The target is a nuclear transport factor 2 family protein from Alphaproteobacteria. Its binding site spans strands, neighbouring loops and part of a helix, and the binder is a helical minibinder of 94 residues.

Target sequence: MNINCGIDTGLSAQDERSISAVLIAYASAIDLRDWDLFRSCFIADCQADYGDFGSWQNIADFTDYMREAHARLGPTLHRISNIKLTNAQAGANATSYVDALLSPENKQGPMHRGIGSYDDFIVRTSDGWKIARRTFTALIIGSERDQA

Starting design: SEDEGLTEGEREEKKKKALKVISEFYEFLKKKIEAAGDEEALEKLKKLIKDYREKVERGRPRAVYVLKFILQIRFQDHLEAKDYDRLREIFSKA

This is the structural model for those sequences.
């Protein structure tokens, strides 16, 4: 109904902004170690599949994993880009890229970089849009080369 | 090189190489952790290694990329600058 911006995703412009904000809030929550904000991005019984990193069937377990994974890192920066939204029955599909720089807590360690994509199914709830299913596909996982 | 006859034998070779790398990661870190007397870290290492050996046994040899990443972070208290070079050398065999 609301397609007056020239983009026809089958979603209103407001919904597109709200869904994109959830994807970005996910990344900000991790970098701020704001686990309440992190949990708010997902429904309680979400499904998250991060390949060889693991998979989780609810937000409580997924949040515990993310908290523990980042507890032994210094500053991190997750950048979300290339957000593409499409209307879906009972929700929306979203794809996006993530480019994460992860500094080590131990200054002798290398910088790490994780690059990949998210495939998300997102649903409208009484508290706004939330991720119901997420698949992370790693494309590049590496560490900064050591110098001489 | 490109061999059009990619076989189960080639798949088994990748699995064997990955399992060897995981074993070398384990032996290397085990020595570092035992020298520090850190029994809790040793148990965490054993569980992680077991989990990733199972992933490789199930046909996911590229799981070693994720394992190397995790080892460098989780066990950083036991690693010196030169140890990251050693881990890279072990990984290059995969």
């Amino acid at each position: 109904m609301n397609i007056n911006c020239g983009i026809d995703t089958g979603l209103s412009a407001q919904d597109e902004r709200s869904i994109s904000a959830v994807l970005i809030a996910y990344a900000s929550a991790i970098d701020l170690r704001d686990w309440d904000l992190f949990r708010s991005c997902f429904i309680a019984d979400c499904q998250a599949d991060y390949g060889d990193f693991g998979s989780w069937q609810n937000i409580a377990d997924f949040t515990d994993y993310m908290r523990e994974a980042h507890a032994r890192l210094g500053p991190t920066l997750h950048r979300i880009s290339n957000i593409k939204l499409t209307n879906a029955q009972a929700g929306a599909n979203a794809t996006s890229y993530v480019d994460a720089l992860l500094s080590p807590e131990n200054k002798q360690g290398p910088m790490h970089r994780g690059i990949g994509s998210y495939d998300d199914f997102i649903v409208r709830t009484s508290d706004g849009w939330k991720i119901a299913r997420r698949t992370f596909t790693a494309l590049i996982i590496g560490s900064e080369r050591d110098q001489a | 090189s490109e061999d059009e006859g990619l076989t189960e034998g080639e798949r088994e070779e990748k699995k064997k190489k990955a399992l060897k790398v995981i074993s070398e990661f384990y032996e290397f870190l085990k020595k570092k952790i035992e020298a520090a007397g850190d029994e809790e870290a040793l148990e965490k290492l054993k569980k992680l290694i077991k989990d990733y050996r199972e992933k490789v046994e199930r046909g996911r040899p590229r799981a070693v990329y994720v394992l190397k990443f995790i080892l460098q972070i989780r066990f950083q208290d036991h690693l010196e600058a030169k140890d990251y070079d050693r881990l890279r050398e072990i990984f290059s065999k995969a």

At the start, the binder's helix 3 lies against target Phe53, Leu73, His112 and Ile141. Several binder side chains gather around target Asp52, while the stretch leading into helix 4 follows the target loop from Asn106 to Pro110. All structures and binding outcomes here are predictions from a modelled interface, not measurements. Edited residues always belong to the binder.

## Round 1: positions 60, 80 and 85

With tyrosine in place of Arg60, phenylalanine in place of Glu80 and glutamine in place of Asp85, predicted affinity for the target is greatly reduced. Arg60 normally reaches from a loop to form a salt bridge with target Asp52, which neutral tyrosine cannot do. Glu80 only grazes target Gln108, and Asp85 has no steady partner. The lost charge pair is a plausible cause, but the variant cannot be placed reliably on the target. The starting sequence remains the working design.

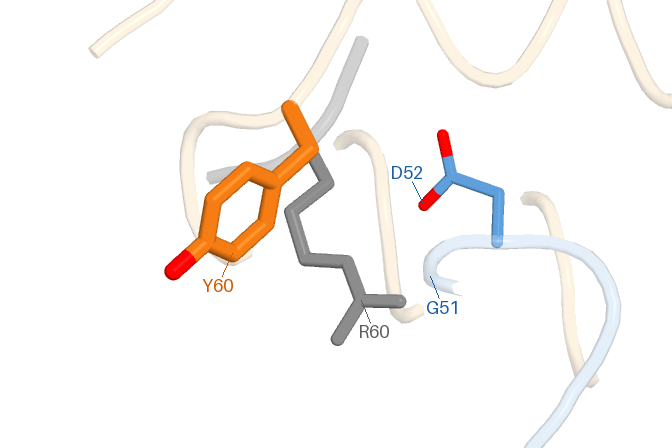
Tyrosine in place of Arg60 near target Gly51 and Asp52, with the old side chain gray, the new one orange and target residues blue. The close-ups each come from a single predicted structure, whose polar contacts are dashed; the description keeps to bonds found in a majority of the models.

## Round 2: positions 62 and 76

For lysine in place of Arg62 and serine in place of Gln76, both in helix 3, the call is better predicted binding. Position 62 loses a faint contact with target Asp52. Serine gives up glutamine's packing and side-chain hydrogen bonds at target Arg72 and Asn106, but keeps the backbone bond to the latter.

Elsewhere, binder Lys44 and Lys68 gain salt bridges to target Glu68 and Asp146, respectively. A smaller side chain may let the helices settle differently, though neither edit is tested alone. Both enter the working design.

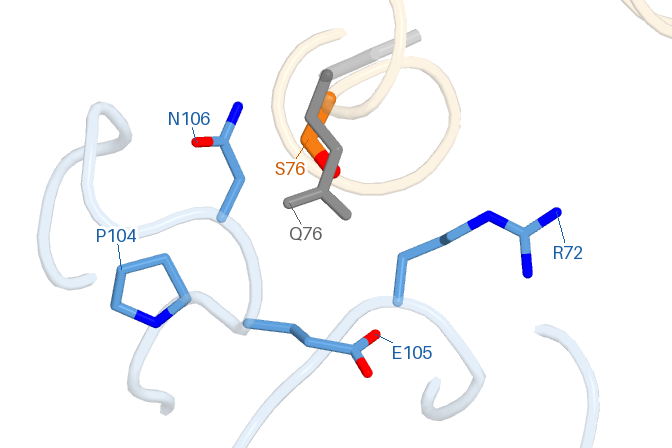
Serine in place of Gln76, with target Arg72, Pro104, Glu105 and Asn106.

## Round 3: positions 68, 73 and 85

With asparagine in place of Lys68, tyrosine in place of Ile73 and tryptophan in place of Asp85, the complex shows severely impaired predicted binding. In the working design, Lys68 pairs with target Asp146, and Ile73 nestles against target Leu73 and His112. No dependable arrangement emerges for the variant. Tyrosine may be too bulky for the isoleucine's space, but the other edits could also contribute.

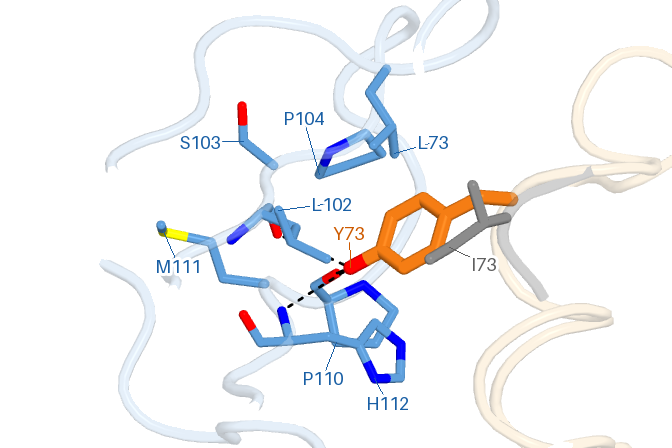
Tyrosine in place of Ile73, among target residues including Leu73, Leu102 and His112.

## Round 4: positions 63 and 74

With asparagine in place of Ala63 and leucine in place of Arg74, computed affinity falls sharply. Leucine turns glancing contacts with the target helix into packing against target Ala69. Asparagine, however, hardly meets target Asp52, where alanine sits snugly, and binder Lys55 and Arg60 lose their hold on that aspartate too. Disruption of this cluster probably outweighs the new packing, and neither edit is kept.

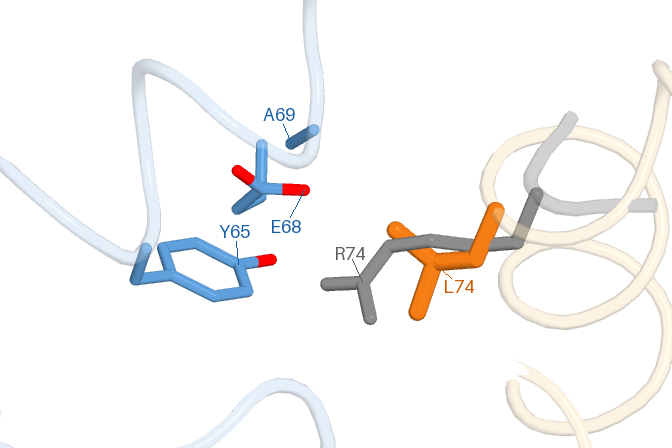
Leucine in place of Arg74, beside target Tyr65, Glu68 and Ala69.

## Round 5: positions 60 and 62

For serine in place of Arg60 and alanine in place of Lys62, the prediction is worse binding. Serine replaces the salt bridge to target Asp52 with a hydrogen bond, while alanine only brushes the same residue. Binder Lys55 also stops packing there. A neutral hydroxyl seems a poorer partner for the carboxylate than arginine, and new contacts between binder Tyr65 and target Ile141 do not rescue the variant.

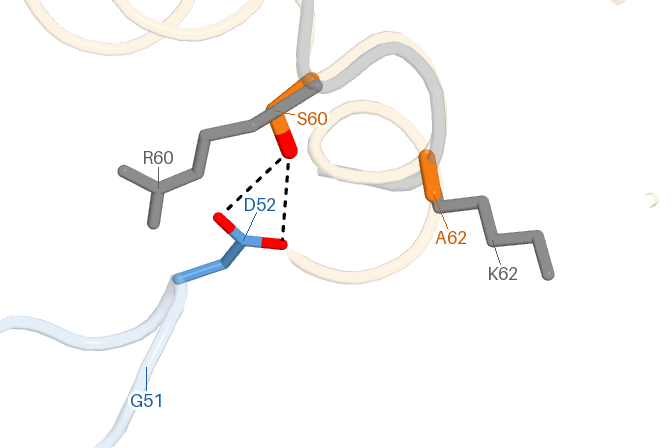
Serine in place of Arg60 and alanine in place of Lys62, near target Gly51 and Asp52.

## Round 6: positions 68, 80 and 84

With histidine in place of Lys68, lysine in place of Glu80 and phenylalanine in place of Tyr84, the modelled complex shows improved binding. Histidine gives up the salt bridge to target Asp146, and position 80 still only skims target Gln108. In helix 4, phenylalanine keeps tyrosine's packing against target Gly109 and Pro110 and extends it to target Gln108.

A ring without the hydroxyl may fit this loop more closely, although the charge changes could matter as well. All three edits join the working design.

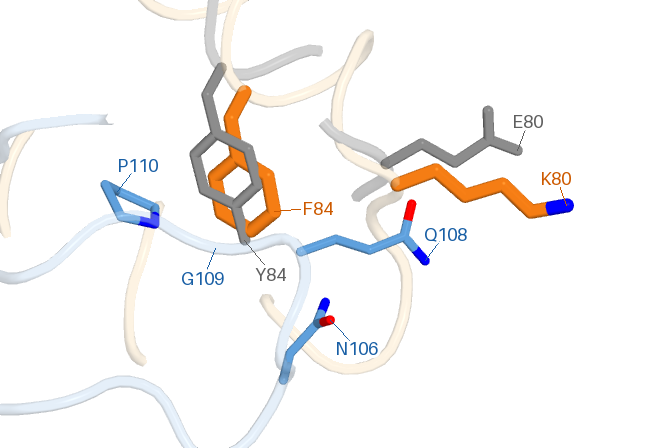
Phenylalanine in place of Tyr84 and lysine in place of Glu80, with target Asn106, Gln108, Gly109 and Pro110.

## Round 7: positions 65 and 79

With phenylalanine in place of Tyr65 and alanine in place of Leu79, expected affinity is much lower. Either ring at 65 scarcely reaches target Ile141. Alanine loses the backbone hydrogen bond that Leu79 makes to target Asn106, and binder Ser76 and Ala81 lose their bonds to the same target loop. Leucine's side chain may therefore help hold the binder's backbone in position.

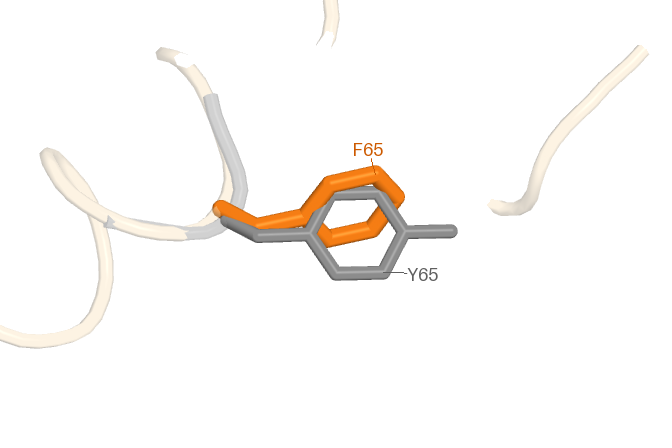
Phenylalanine in place of binder Tyr65, with no target residue close enough to draw.

## Round 8: positions 55, 79 and 80

For arginine in place of Lys55, arginine in place of Leu79 and methionine in place of Lys80, the call is far worse predicted binding. Arg55 keeps its packing on target Asp52 and adds a hydrogen bond to that residue's backbone, while Met80 has no stable contact. Position 79 again loses its bond to target Asn106, as does binder Ser76, and binder Asp77 parts from target Arg72. This fits a shaping role for Leu79 without isolating it.

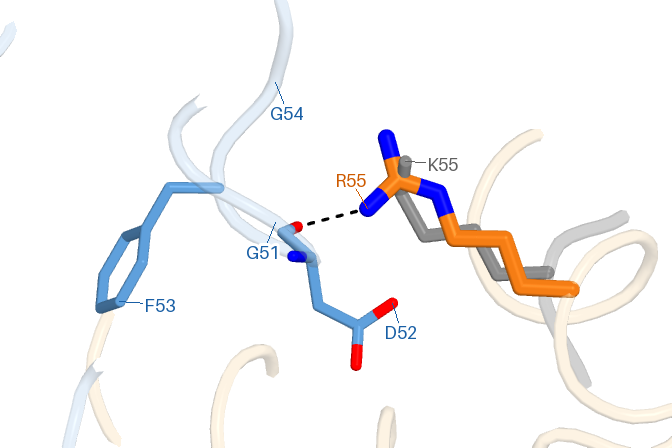
Arginine in place of Lys55, alongside target Gly51, Asp52, Phe53 and Gly54.

## Round 9: positions 66 and 84

With threonine in place of Val66 and leucine in place of Phe84, the complex is predicted to bind far less well. Threonine retains valine's contacts with target Asp52 and Phe53, though it brings a hydroxyl to an oily patch. Leucine reaches only target Pro110, and the backbone bonds from binder Ser76, Leu79 and Ala81 disappear. The broad phenyl ring may be what steadies this stretch against the target loop.

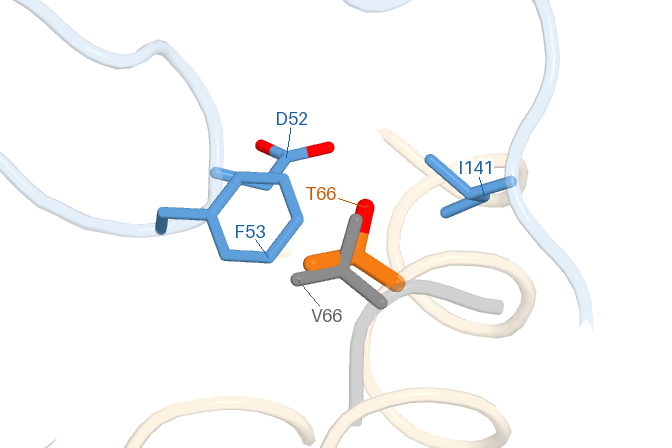
Threonine in place of Val66, with target Asp52, Phe53 and Ile141.

## Round 10: positions 55, 66 and 74

With arginine in place of Lys55, leucine in place of Val66 and valine in place of Arg74, predicted affinity drops steeply. Beforehand, Lys55 and Val66 both rest against target Asp52, and Arg74 lies at the fringe of the interface. The variant has no trustworthy bound structure, so contacts cannot explain the result. Leucine might crowd target Phe53, and valine, a poor helix former, might unsettle helix 3.

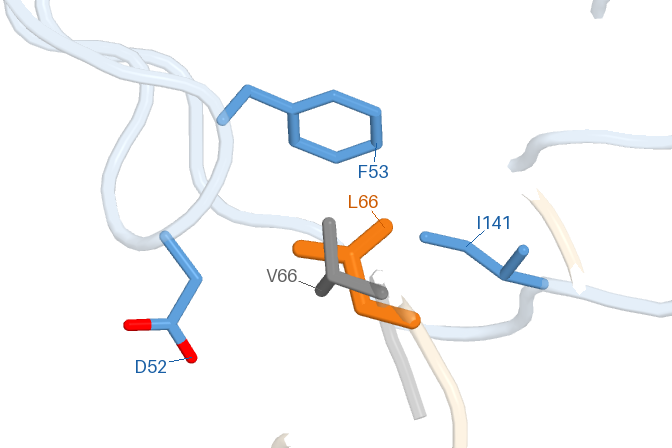
Leucine in place of Val66, with target Asp52, Phe53 and Ile141.

## Round 11: positions 60, 81 and 84

For lysine in place of Arg60, isoleucine in place of Ala81 and histidine in place of Phe84, the prediction is much worse binding. Lysine keeps the charge but not the salt bridge to target Asp52, suggesting that arginine's reach matters. Isoleucine trades a backbone hydrogen bond to target Gln108 for packing, and the smaller, more polar histidine ring covers only target Pro110. Any of these losses could contribute.

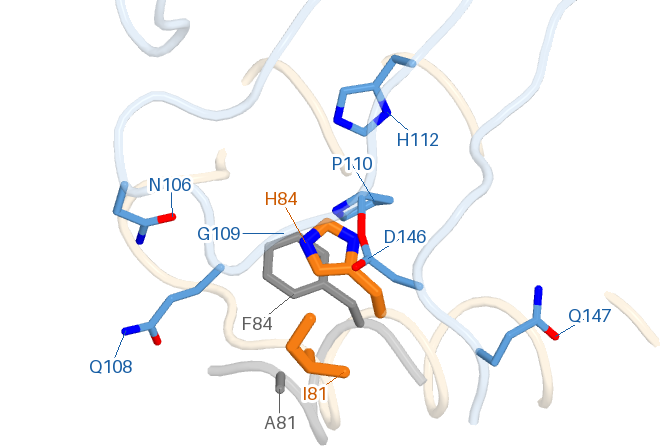
Histidine in place of Phe84 and isoleucine in place of Ala81, near target residues including Gln108, Gly109 and Pro110.

## Round 12: positions 69, 77 and 88

With tyrosine in place of Phe69, phenylalanine in place of Asp77 and lysine in place of Arg88, the modelled complex shows impaired binding. Tyrosine preserves the ring's packing on the target strands and adds a hydrogen bond to the backbone of target Arg113. Phe77 removes a like-charge encounter with target Glu105, but also the salt bridge to target Arg72. Since position 88 loses only marginal contacts, that bridge is the likeliest cost.

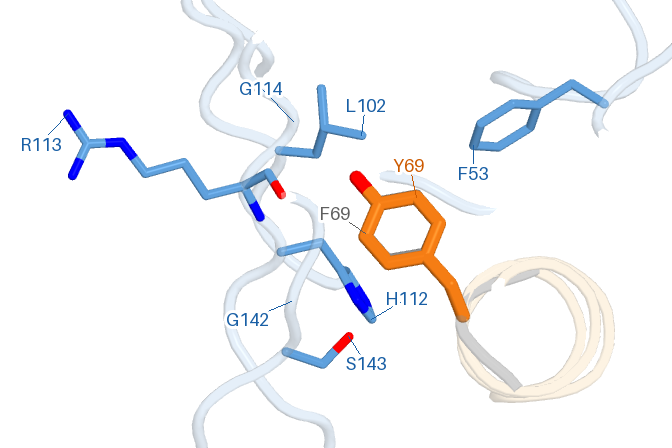
Tyrosine in place of Phe69, among target residues including Phe53, His112 and Arg113.

## Round 13: positions 66, 69 and 88

With phenylalanine in place of Val66, leucine in place of Phe69 and glutamate in place of Arg88, computed affinity is greatly reduced. Phe66 adds contacts with target Ala138 and Ile141. Leu69 still meets target Phe53 and His112 but falls short of target Arg113, Ile141 and Gly142, and Glu88 finds no partner. Extra bulk one helical turn away apparently cannot stand in for the ring at 69.

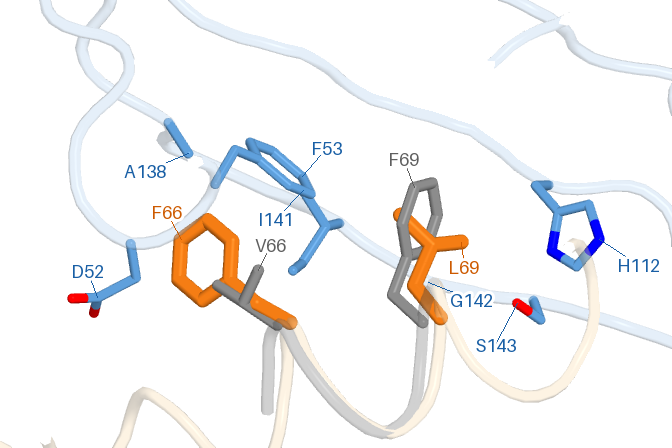
Leucine in place of Phe69 and phenylalanine in place of Val66, near target residues including Phe53, His112 and Ile141.

## Round 14: positions 60, 63 and 65

For valine in place of Arg60, asparagine in place of Ala63 and leucine in place of Tyr65, the call is far worse expected binding. Valine cannot form the salt bridge to target Asp52, and asparagine enlarges a side chain that sits right against that residue. Binder Tyr65 has little contact to lose. The variant's placement is uncertain, but damage around target Asp52 would agree with rounds 4 and 5.

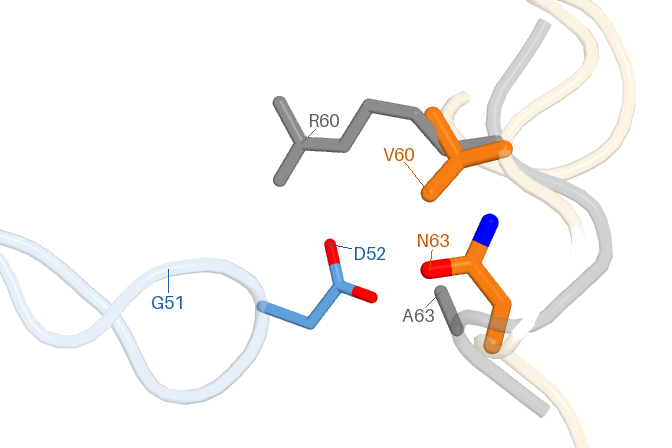
Valine in place of Arg60 and asparagine in place of Ala63, beside target Gly51 and Asp52.

## Round 15: positions 44 and 52

With asparagine in place of Lys44 and tryptophan in place of Tyr52, both in helix 2, the complex shows essentially unchanged predicted binding. Asparagine drops the salt bridge to target Glu68. Tryptophan leans on target Asp52, where tyrosine donates a hydrogen bond to the backbone. Either the lost interactions matter little or the new packing offsets them. The working design stays as it is.

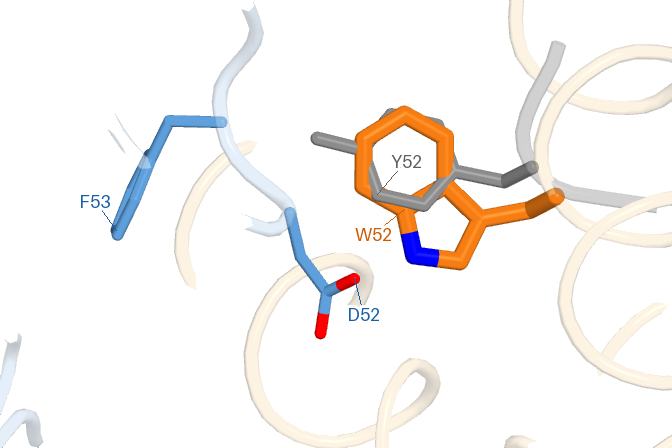
Tryptophan in place of binder Tyr52, next to target Asp52 and Phe53.

## Round 16: positions 62, 74 and 84

With tyrosine in place of Lys62, glutamine in place of Arg74 and histidine in place of Phe84, predicted affinity is sharply reduced. Positions 62 and 74 touch the target only lightly, before and after. Histidine again keeps just target Pro110, and here binder Ser76, Leu79 and Ala81 lose their backbone bonds. The resemblance to round 9 points toward the loss of phenylalanine, though it is never replaced alone.

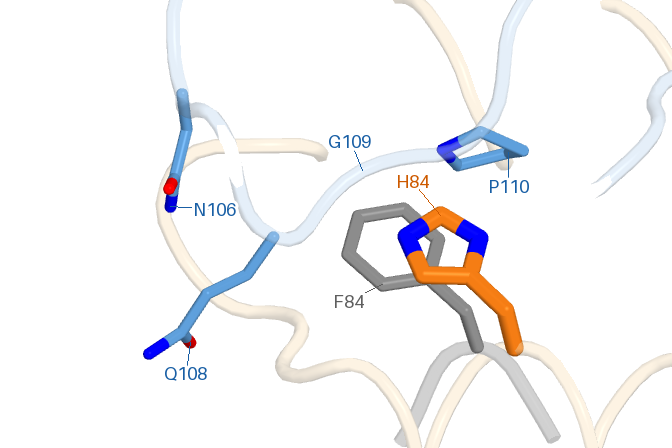
Histidine in place of Phe84, with target Asn106, Gln108, Gly109 and Pro110.

## Round 17: positions 65, 69 and 73

For threonine in place of Tyr65, aspartate in place of Phe69 and glycine in place of Ile73, the prediction is far worse binding. Binder Tyr65 is peripheral, but Phe69 and Ile73 cover the patch around target Phe53, Leu73 and His112. Aspartate would put a charge on this largely nonpolar surface, while glycine would remove packing and loosen the helix. These remain inferences, since no convincing complex emerges.

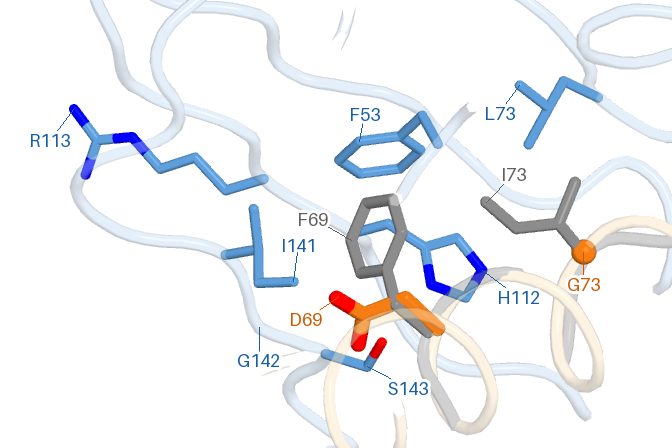
Aspartate in place of Phe69 and glycine in place of Ile73, overlaid on the working design's pose near target Phe53, Leu73, His112 and Ile141.

## What the target favors

The best design overall comes from round 6 and is predicted to bind far better than the start, with a confidently modelled interface. It carries lysine in place of Arg62, histidine in place of Lys68, serine in place of Gln76, lysine in place of Glu80 and phenylalanine in place of Tyr84.

Final design: SEDEGLTEGEREEKKKKALKVISEFYEFLKKKIEAAGDEEALEKLKKLIKDYREKVERGRPKAVYVLHFILQIRFSDHLKAKDFDRLREIFSKA

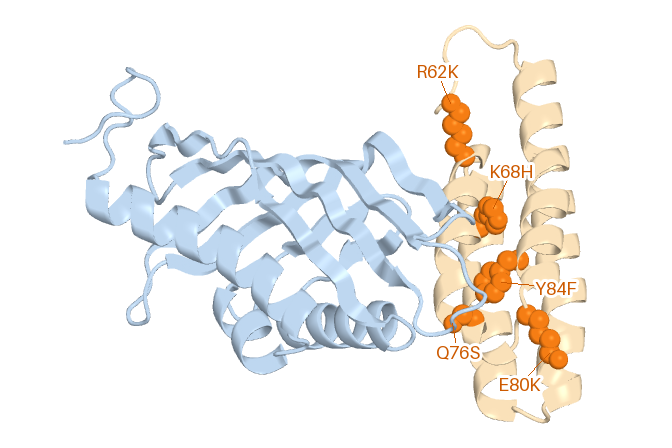
The whole final complex, with the target pale blue, the binder pale orange and side chains that differ from the start as orange spheres.

Because edits come in groups, the preferences at single positions are inferred. The predictions favor a hydrophobic face on helix 3, with compact Val66 against target Phe53, an aromatic ring at 69 across the strands, and Ile73 against target Leu73 and His112. On one side, they favor arginine at 60 and a small alanine at 63 to meet target Asp52. On the other, they favor Asp77 opposite target Arg72, Phe84 along the target loop, and Ser76, Leu79 and Ala81 presenting their backbone to target Asn106 and Gln108.

The outlying salt bridges from binder positions 44 and 68 appear more dispensable. The predictions disfavor replacing Arg60 or Leu79, enlarging Ala63, changing the size or polarity of Val66 or Ile73, and shrinking the rings at 69 or 84, even when a variant gains contacts elsewhere.